# Mutations in an antibody Fv designed against a Burkholderiaceae copper chaperone

The target is a copper chaperone from Burkholderiaceae.

Target sequence: MKFQVKNMMSGDASQVIAQAIGTVDPDAKVNVNESTRDVTVDSWLLAEEFLIAFEEAGYDVRITEG

Starting Fv, with the heavy chain (HC) and light chain (LC) each numbered sequentially: VH: EVQLVESGGGLVQPGGSLRLSCAASGFTSSLDPIHWVRQAPGKGLEWVASIRPSTGKTSYADSVKGRFTISADTSKNTAYLQMNSLRAEDTAVYYCARQLYFIEDGELKATGLAYWGQGTLVTVSS VL: DIQMTQSPSSLSASVGDRVTITCRASQSINNYLAWYQQKPGKAPKLLIYSASTLQSGVPSRFSGSRSGTDFTLTISSLQPEDFATYYCQQQYYLGGPLTFGQGTKVEIK

Modelled complex:
Amino acid sequence: MKFQVKNMMSGDASQVIAQAIGTVDPDAKVNVNESTRDVTVDSWLLAEEFLIAFEEAGYDVRITEG
Amino acid sequence: EVQLVESGGGLVQPGGSLRLSCAASGFTSSLDPIHWVRQAPGKGLEWVASIRPSTGKTSYADSVKGRFTISADTSKNTAYLQMNSLRAEDTAVYYCARQLYFIEDGELKATGLAYWGQGTLVTVSS
Amino acid sequence: DIQMTQSPSSLSASVGDRVTITCRASQSINNYLAWYQQKPGKAPKLLIYSASTLQSGVPSRFSGSRSGTDFTLTISSLQPEDFATYYCQQQYYLGGPLTFGQGTKVEIK
């Protein structure tokens, strides 16, 4: 699944986002591309299940691939 | 229909403490945040604190950090604002408000503060 | 910090007038702006959220618009029950902070 980050990414964004995803699925694999603001998540859960975790980490995202 | 009722306001001396309650009735979701908003006499609205009951995630205005604690008891449909080290500038009507979250076009979105209680007055005075 | 500058601070108008109230954000907030009405001794009432979406039960004479960081609340034909104070409120980050404008008091002329 893929997300586009709509707001500013901080210098620690990869770590913060990976931690947030881990609170929903500890086994998820996360890739953050800070230059494109793309986040790829490999998980058996639905993309919508991560939206609260992004919001609580301070990131406003859109699901670009379910 | 959601209804919100605040309680626990009153007169307190500087340095004192009060605990406000916000009881909800009707349909509510633990995903929807609860906010405290205050209004000093003759002044505008000021956001104080928020909580998402399902996760316990909180946030606070700088003016109250370290002094106020928001909490929620989902089994009672009630949120609380513990106010410590009260100051004269904390004198206000305190409202609780509920915001509804929804998903639209792959994004998490929210209404504004759709439901408000009647408010409870806190007076901090010697 | 995102600051909301609301103008005017007060205005006088007659029933039937078109009333316009403006809020300016100190940075881009997309469309994450709400408008509230408050009458003396009452809690605020949500009028508009997402800049232009009318809350259920709010009369259609109320409308909201956005141009960049400038947001406008319009009352197309002022009614006697519309004399109140109006607030804009930003929530660019869903987790907060929330920031209100300082308010606009609409008074009878």

All structures and binding effects described here are computed predictions, and experiments might show something different.

Step 1. HC Gly106Ile, made in the starting design, sharply decreases predicted affinity. Gly106, in CDR-H3, forms a backbone-to-backbone hydrogen bond with Ile63 on a target strand, whereas the isoleucine variant cannot be placed reliably on the target. Glycine probably permits a loop shape or a close approach that a bulky, β-branched residue prevents. The starting design remains the parent.

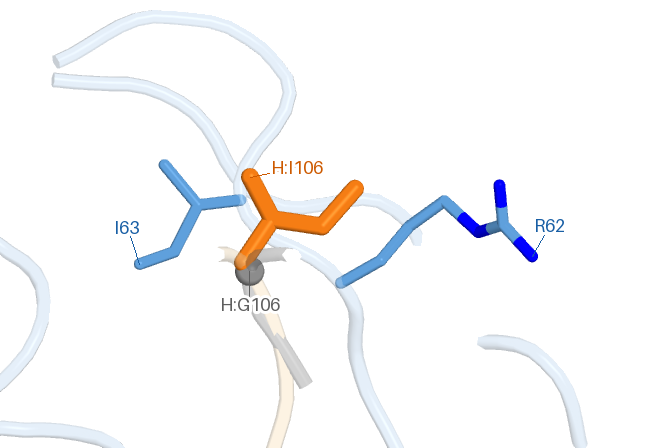
HC Gly106Ile beside target Arg62 and Ile63, with the old side chain in gray, the new one in orange and target residues in blue. The close-ups each come from a single predicted structure, whose polar contacts are dashed; the text counts only contacts that most of the models share.

Step 2. HC Tyr101His increases predicted affinity. The CDR-H3 tyrosine lies against target Ile52 and hydrogen bonds to Glu55, while the histidine makes no persistent contact with the target. The contacts do not explain the gain, although they show that the tyrosine's interactions are dispensable in the model. This variant becomes the parent.

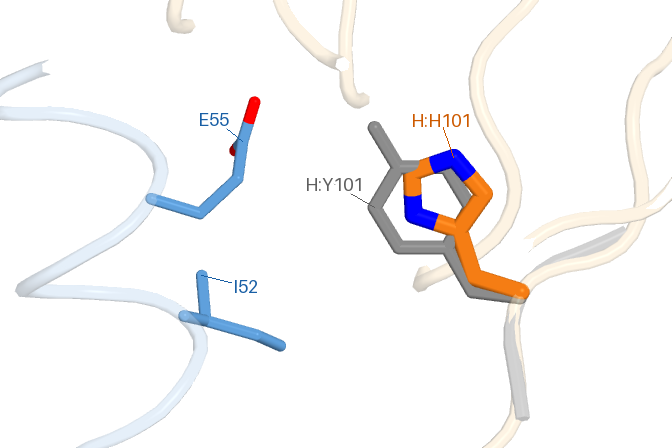
HC Tyr101His with target Ile52 and Glu55.

Step 3. HC Lys57Ala gives a much poorer predicted binder. In CDR-H2, the lysine rests against target Glu56 and donates a hydrogen bond to its backbone. Alanine still touches Glu56 but has no side-chain donor. It also takes a positive charge away from the acidic Glu55 and Glu56 pair, which may matter as much as the lost bond. Lys57 stays.

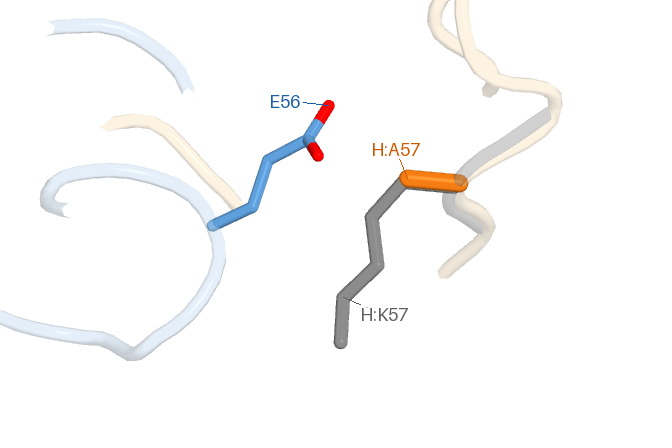
HC Lys57Ala with target Glu56.

Step 4. LC Tyr92Ser is predicted to be tolerated, with no clear change in affinity. Neither residue at this CDR-L3 position holds a steady contact with the target. Elsewhere, LC Leu94 gains contact with target Gly58, while HC Glu107 stops packing against target Lys6 and LC Gly95 loses its backbone hydrogen bond to target Glu55. With no net benefit, the parent keeps Tyr92.

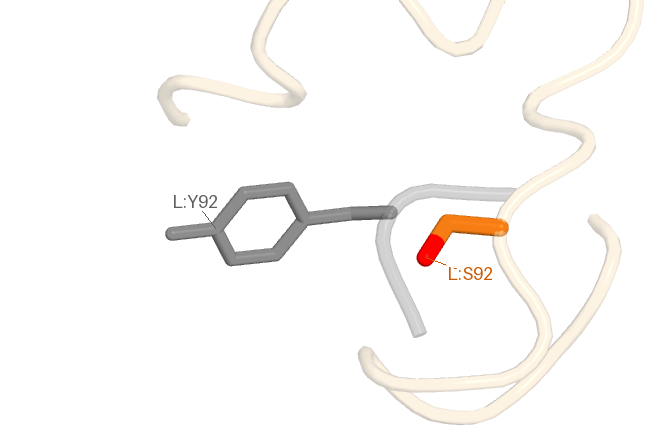
LC Tyr92Ser, with the parent laid onto the variant's pose and no target residue near enough to draw.

Step 5. HC Leu108Gly is predicted to be severely damaging. From CDR-H3, Leu108 sits against Leu51, Ile52 and Glu55 on a target helix, and without its side chain the model finds no dependable binding arrangement. The leucine likely serves as a hydrophobic anchor, and glycine would both uncover that patch and loosen the loop. The mutation is discarded.

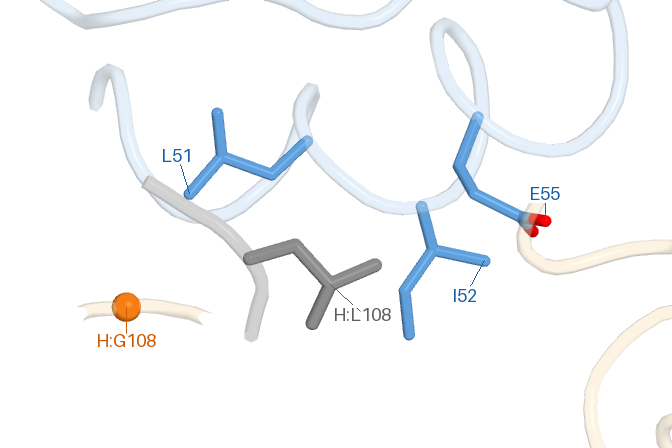
HC Leu108Gly, with the variant laid onto the parent's pose beside target Leu51, Ile52 and Glu55.

Step 6. HC Pro33Lys is expected to enhance affinity. The CDR-H1 proline has no lasting target contact, but lysine reaches target Glu55 and forms a salt bridge. LC Leu94 also picks up contact with target Asp60. Meanwhile, the hydrogen bonds from HC Lys57 to the Glu56 backbone and from LC Gly95 to Glu55 disappear, as does the packing of HC Ile103 on target Glu48. Another positive charge facing the acidic helix plausibly outweighs these losses. Lys33 joins His101 in the new parent.

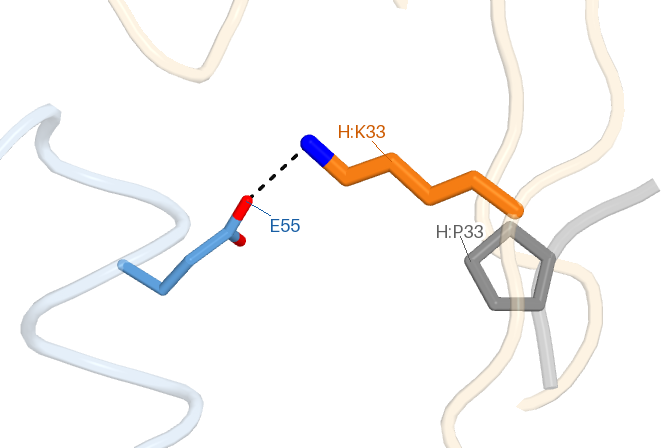
HC Pro33Lys with target Glu55.

Step 7. HC Glu107Leu decreases predicted affinity. This CDR-H3 glutamate lies along target Lys6 and Arg62 and forms a salt bridge with Lys6, though it is also near the like-charged Asp60. Leucine keeps the packing on both basic residues, and HC Asp105 gains a backbone hydrogen bond to Arg62, but the salt bridge is gone. The attraction to Lys6 appears to be worth more than relief from repulsion by Asp60. Glu107 is retained.

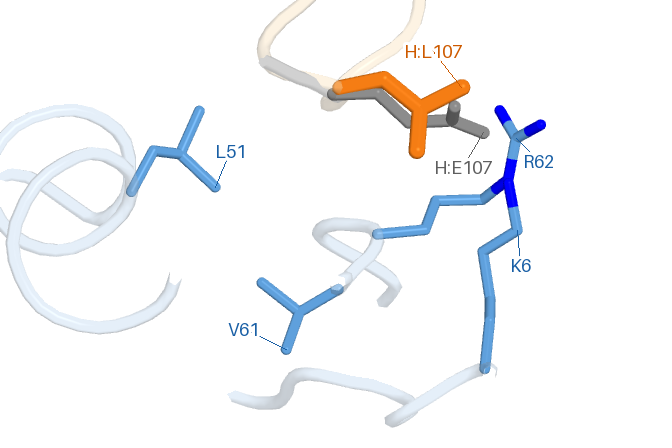
HC Glu107Leu with target Lys6, Leu51, Val61 and Arg62.

Step 8. LC Tyr32Leu leaves predicted affinity about the same. The CDR-L1 tyrosine contacts target Asn7 and Asp60 and hydrogen bonds to Asp60, and leucine maintains none of this. HC Leu108 also loses contact with target Leu51 and LC Leu94 with Asp60, while HC Ile103 regains target Glu48. The contacts do not make clear why these losses cost so little, but the tyrosine's hydrogen bond seems nonessential. The parent is unchanged.

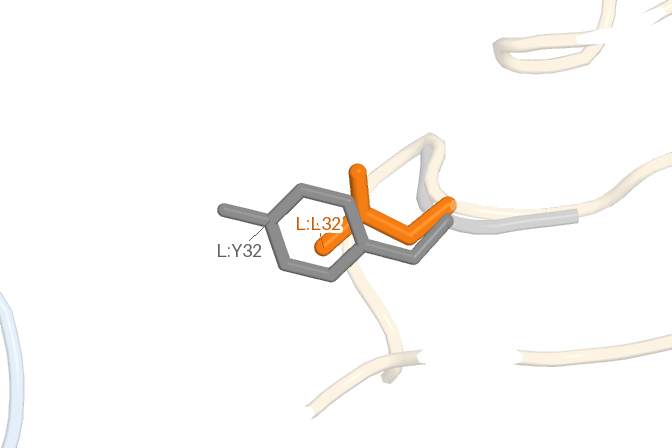
LC Tyr32Leu, shown by laying the parent onto the variant's pose, with no target residue close enough to appear.

Step 9. HC Ile103Thr is predicted to be neutral. Isoleucine at this CDR-H3 position packs against target Leu51, which the smaller, more polar threonine only grazes. That contact probably adds little, perhaps because HC Leu108 also covers Leu51. The mutation is not carried forward.

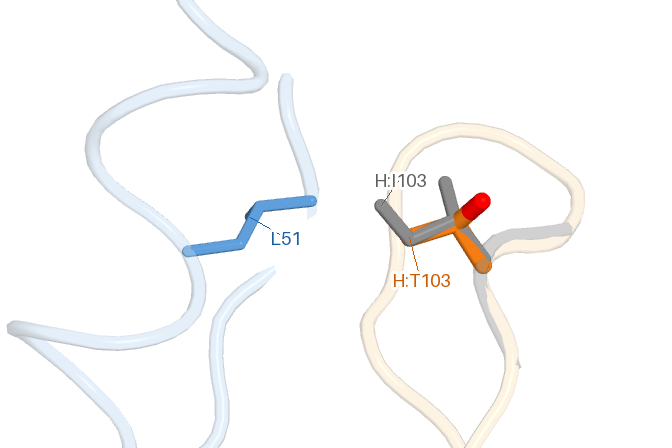
HC Ile103Thr with target Leu51.

Step 10. HC Leu31Ile makes no appreciable difference to predicted affinity. Both isomers pack against target Ile52 from CDR-H1, so this hydrophobic contact seems indifferent to where the side chain branches. HC Glu107 is no longer close to target Asp60 in the variant, without evident benefit. Leu31 stays in the parent.

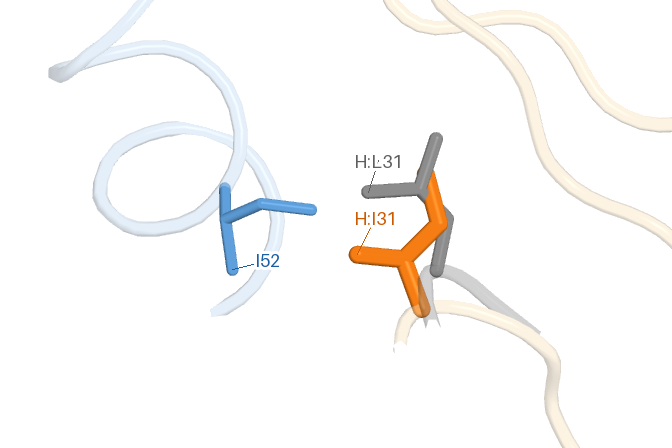
HC Leu31Ile with target Ile52.

Step 11. HC Arg52Glu is expected to reduce affinity drastically. The CDR-H2 arginine forms salt bridges with target Glu55 and Glu56 and also lies against target Ile52. With glutamate in its place, no credible complex is modelled. Reversing the charge removes the salt bridges and would point a carboxylate at an already acidic surface, a likely cause of the loss. The parent keeps Arg52.

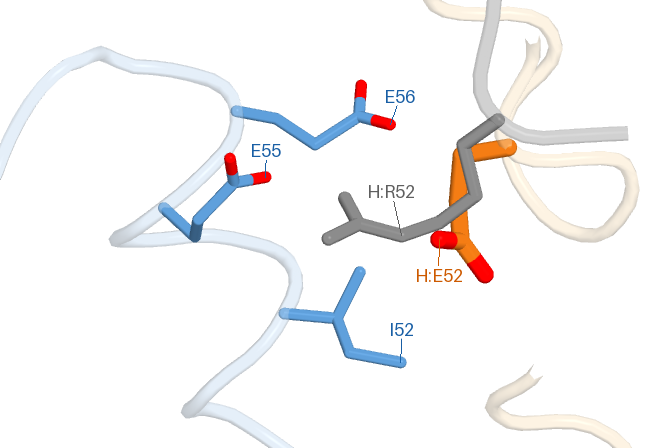
HC Arg52Glu with target Ile52, Glu55 and Glu56.

Step 12. LC Leu94Asn is predicted to be tolerated but brings no gain. The CDR-L3 leucine rests on target Glu55 and Asp60, whereas asparagine merely brushes Asn7 and Gly58. HC Ile103 recovers its contact with target Glu48, and HC Glu107 loses its packing against target Lys6. A hydrophobic side chain does not appear necessary at LC 94 in this parent, which nonetheless keeps its leucine.

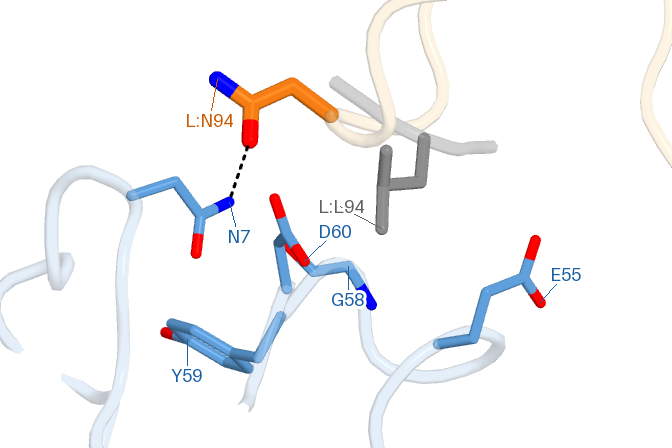
LC Leu94Asn with target Asn7, Glu55, Gly58, Tyr59 and Asp60.

Step 13. HC Leu108Ile yields a poorer predicted binder. Isoleucine reaches the same target residues as leucine: Leu51, Ile52 and Glu55. Around it, however, HC Arg52 no longer packs on target Ile52, nor HC Glu107 on target Lys6, although LC Tyr92 gains a backbone hydrogen bond to target Asn7. The β-branched isomer may fit less well and disturb its neighbours. Together with step 5, this suggests that the site needs both hydrophobic bulk and a particular shape. Leu108 is kept.

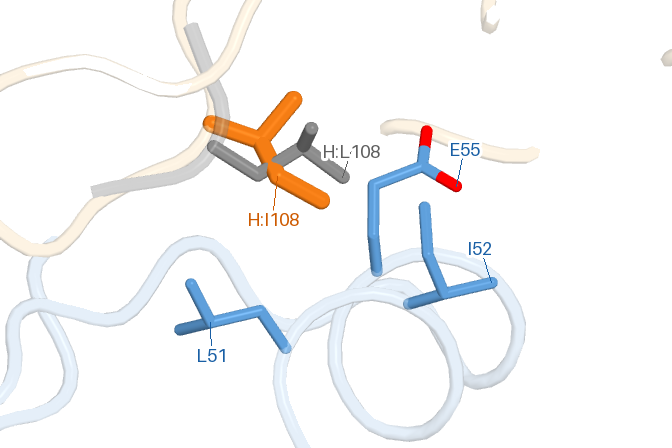
HC Leu108Ile with target Leu51, Ile52 and Glu55.

Step 14. HC Thr55Tyr is predicted to be damaging. In CDR-H2, threonine touches target Glu56 and hydrogen bonds to it. Tyrosine still packs there, extends to target Ile52 and hydrogen bonds to target Thr23 instead, while HC Lys57 recovers its bond to the Glu56 backbone. The broader reach does not pay, possibly because a short hydroxyl side chain is better placed to satisfy Glu56. Thr55 remains.

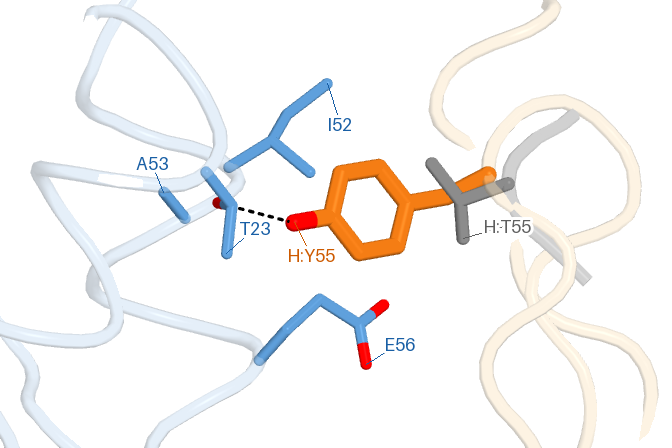
HC Thr55Tyr with target Thr23, Ile52, Ala53 and Glu56.

Step 15. HC Glu107Asn causes a large decrease in predicted affinity. Asparagine retains contact with target Arg62 but loses both the salt bridge and the packing with Lys6. A backbone hydrogen bond from LC Tyr92 to target Asn7 and contact between LC Leu94 and target Gly58 do not compensate. Both neutral replacements for Glu107 give up the charge pair, and leucine may fare less badly because it still packs on Lys6. The glutamate again stays.

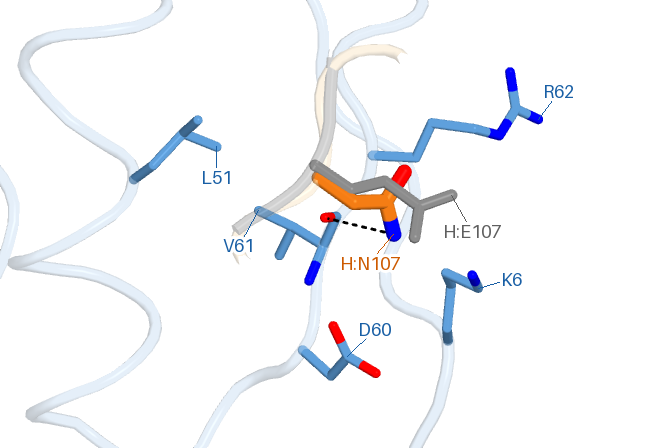
HC Glu107Asn with target Lys6, Leu51, Asp60, Val61 and Arg62.

Step 16. LC Tyr93Asn is predicted to be advantageous. The CDR-L3 tyrosine contacts target Met8, whereas asparagine contacts Met9, and the residues on either side engage more closely. LC Tyr92 gains a backbone hydrogen bond to target Asn7 and packs on Met9, and LC Leu94 forms a backbone-to-backbone hydrogen bond with target Gly58. HC Glu107 gives up its packing on target Arg62. The smaller side chain may let CDR-L3 settle against the target's loops, so the benefit could come largely through its neighbours. Asn93 is carried into the new parent.

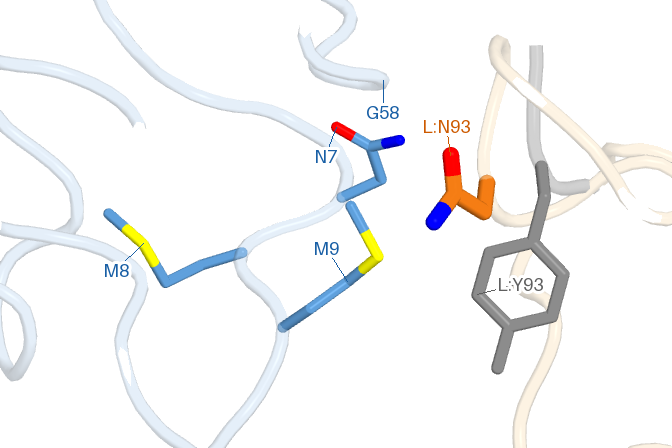
LC Tyr93Asn with target Asn7, Met8, Met9 and Gly58.

Step 17. HC Arg52Gln greatly decreases predicted affinity. Glutamine packs against target Ile52 but cannot replace the arginine's salt bridges to Glu55 and Glu56, and the Fv shifts on the target. HC Lys33 switches its salt bridge from Glu55 to Glu56, HC Lys57 also pairs with Glu56, and HC His101 meets target Ile52, while HC Thr55 loses its hold on Glu56. The lysines seem unable to stand in for an arginine that spans both glutamates. The mutation is dropped.

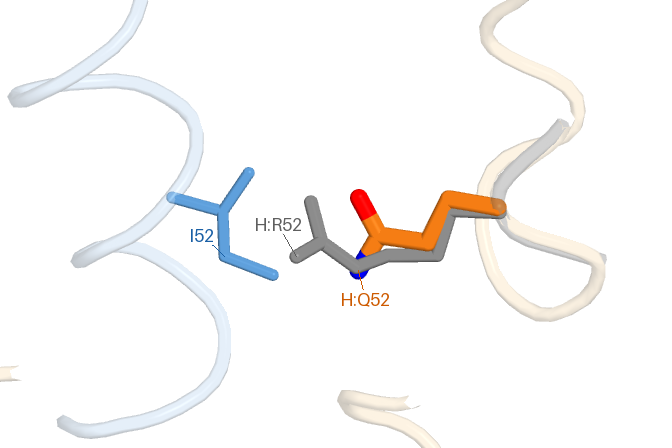
HC Arg52Gln with target Ile52, the parent being laid onto the variant's pose.

Step 18. HC Arg52Ile also gives a far poorer predicted binder. Isoleucine makes only glancing contact with target Glu56 and forms no salt bridge, and renewed packing of HC Glu107 on target Arg62 does not offset this. Acidic, neutral polar and hydrophobic replacements all carry a heavy predicted cost, which points to the arginine's charge and reach as what matters. Arg52 is retained.

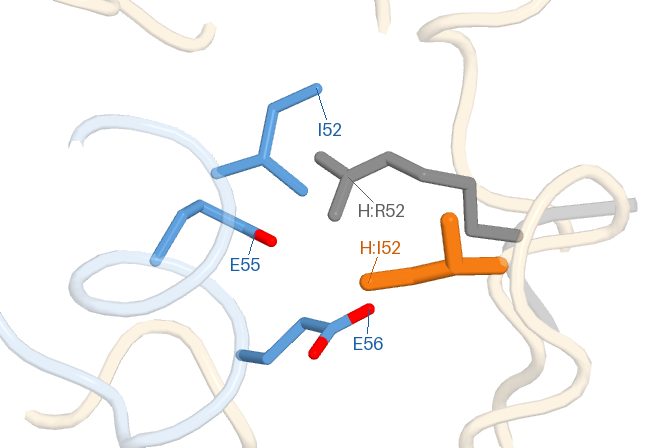
HC Arg52Ile with target Ile52, Glu55 and Glu56.

The best design is the parent from step 16, which carries HC Tyr101His, HC Pro33Lys and LC Tyr93Asn. It is a much better predicted binder than the starting Fv, and its interface is modelled with confidence.

Final sequence: VH: EVQLVESGGGLVQPGGSLRLSCAASGFTSSLDKIHWVRQAPGKGLEWVASIRPSTGKTSYADSVKGRFTISADTSKNTAYLQMNSLRAEDTAVYYCARQLHFIEDGELKATGLAYWGQGTLVTVSS VL: DIQMTQSPSSLSASVGDRVTITCRASQSINNYLAWYQQKPGKAPKLLIYSASTLQSGVPSRFSGSRSGTDFTLTISSLQPEDFATYYCQQQYNLGGPLTFGQGTKVEIK

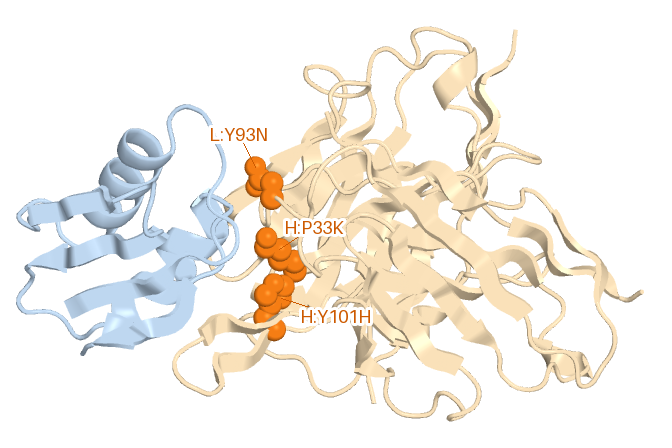
The whole final complex, with the target in pale blue, the Fv in pale orange and the side chains that differ from the start as orange spheres.

The predictions favor a binder that meets the target's acidic Glu55 and Glu56 with positive charge and a short hydrogen bond donor. HC Arg52 bridges both glutamates, HC Lys33 pairs with Glu55, and HC Lys57 and Thr55 lie against Glu56, the threonine hydrogen bonding to it. Next to these, target Leu51 and Ile52 call for hydrophobic cover, with leucine preferred to isoleucine at HC 108 and either acceptable at HC 31. Beyond the helix, the models favor glycine at HC 106 for backbone pairing with target Ile63, and glutamate at HC 107 for its salt bridge with target Lys6, despite the nearby Asp60.

Along the target's loops, at Asn7 to Met9 and at Gly58, the predictions favor asparagine over tyrosine at LC 93, with the flanking residues making backbone hydrogen bonds. They also prefer histidine to tyrosine at HC 101, for reasons the contacts do not reveal. HC 103 and LC 32, 92 and 94 each tolerate the substitution tried, although those variants predate Asn93, and LC 92 and 94 are more involved in the final interface.

The changes to avoid, on these predictions, are removing the positive charge at HC 52 or 57, neutralizing HC 107, stripping or reshaping the leucine at HC 108, and putting a bulky side chain at HC 55 or 106.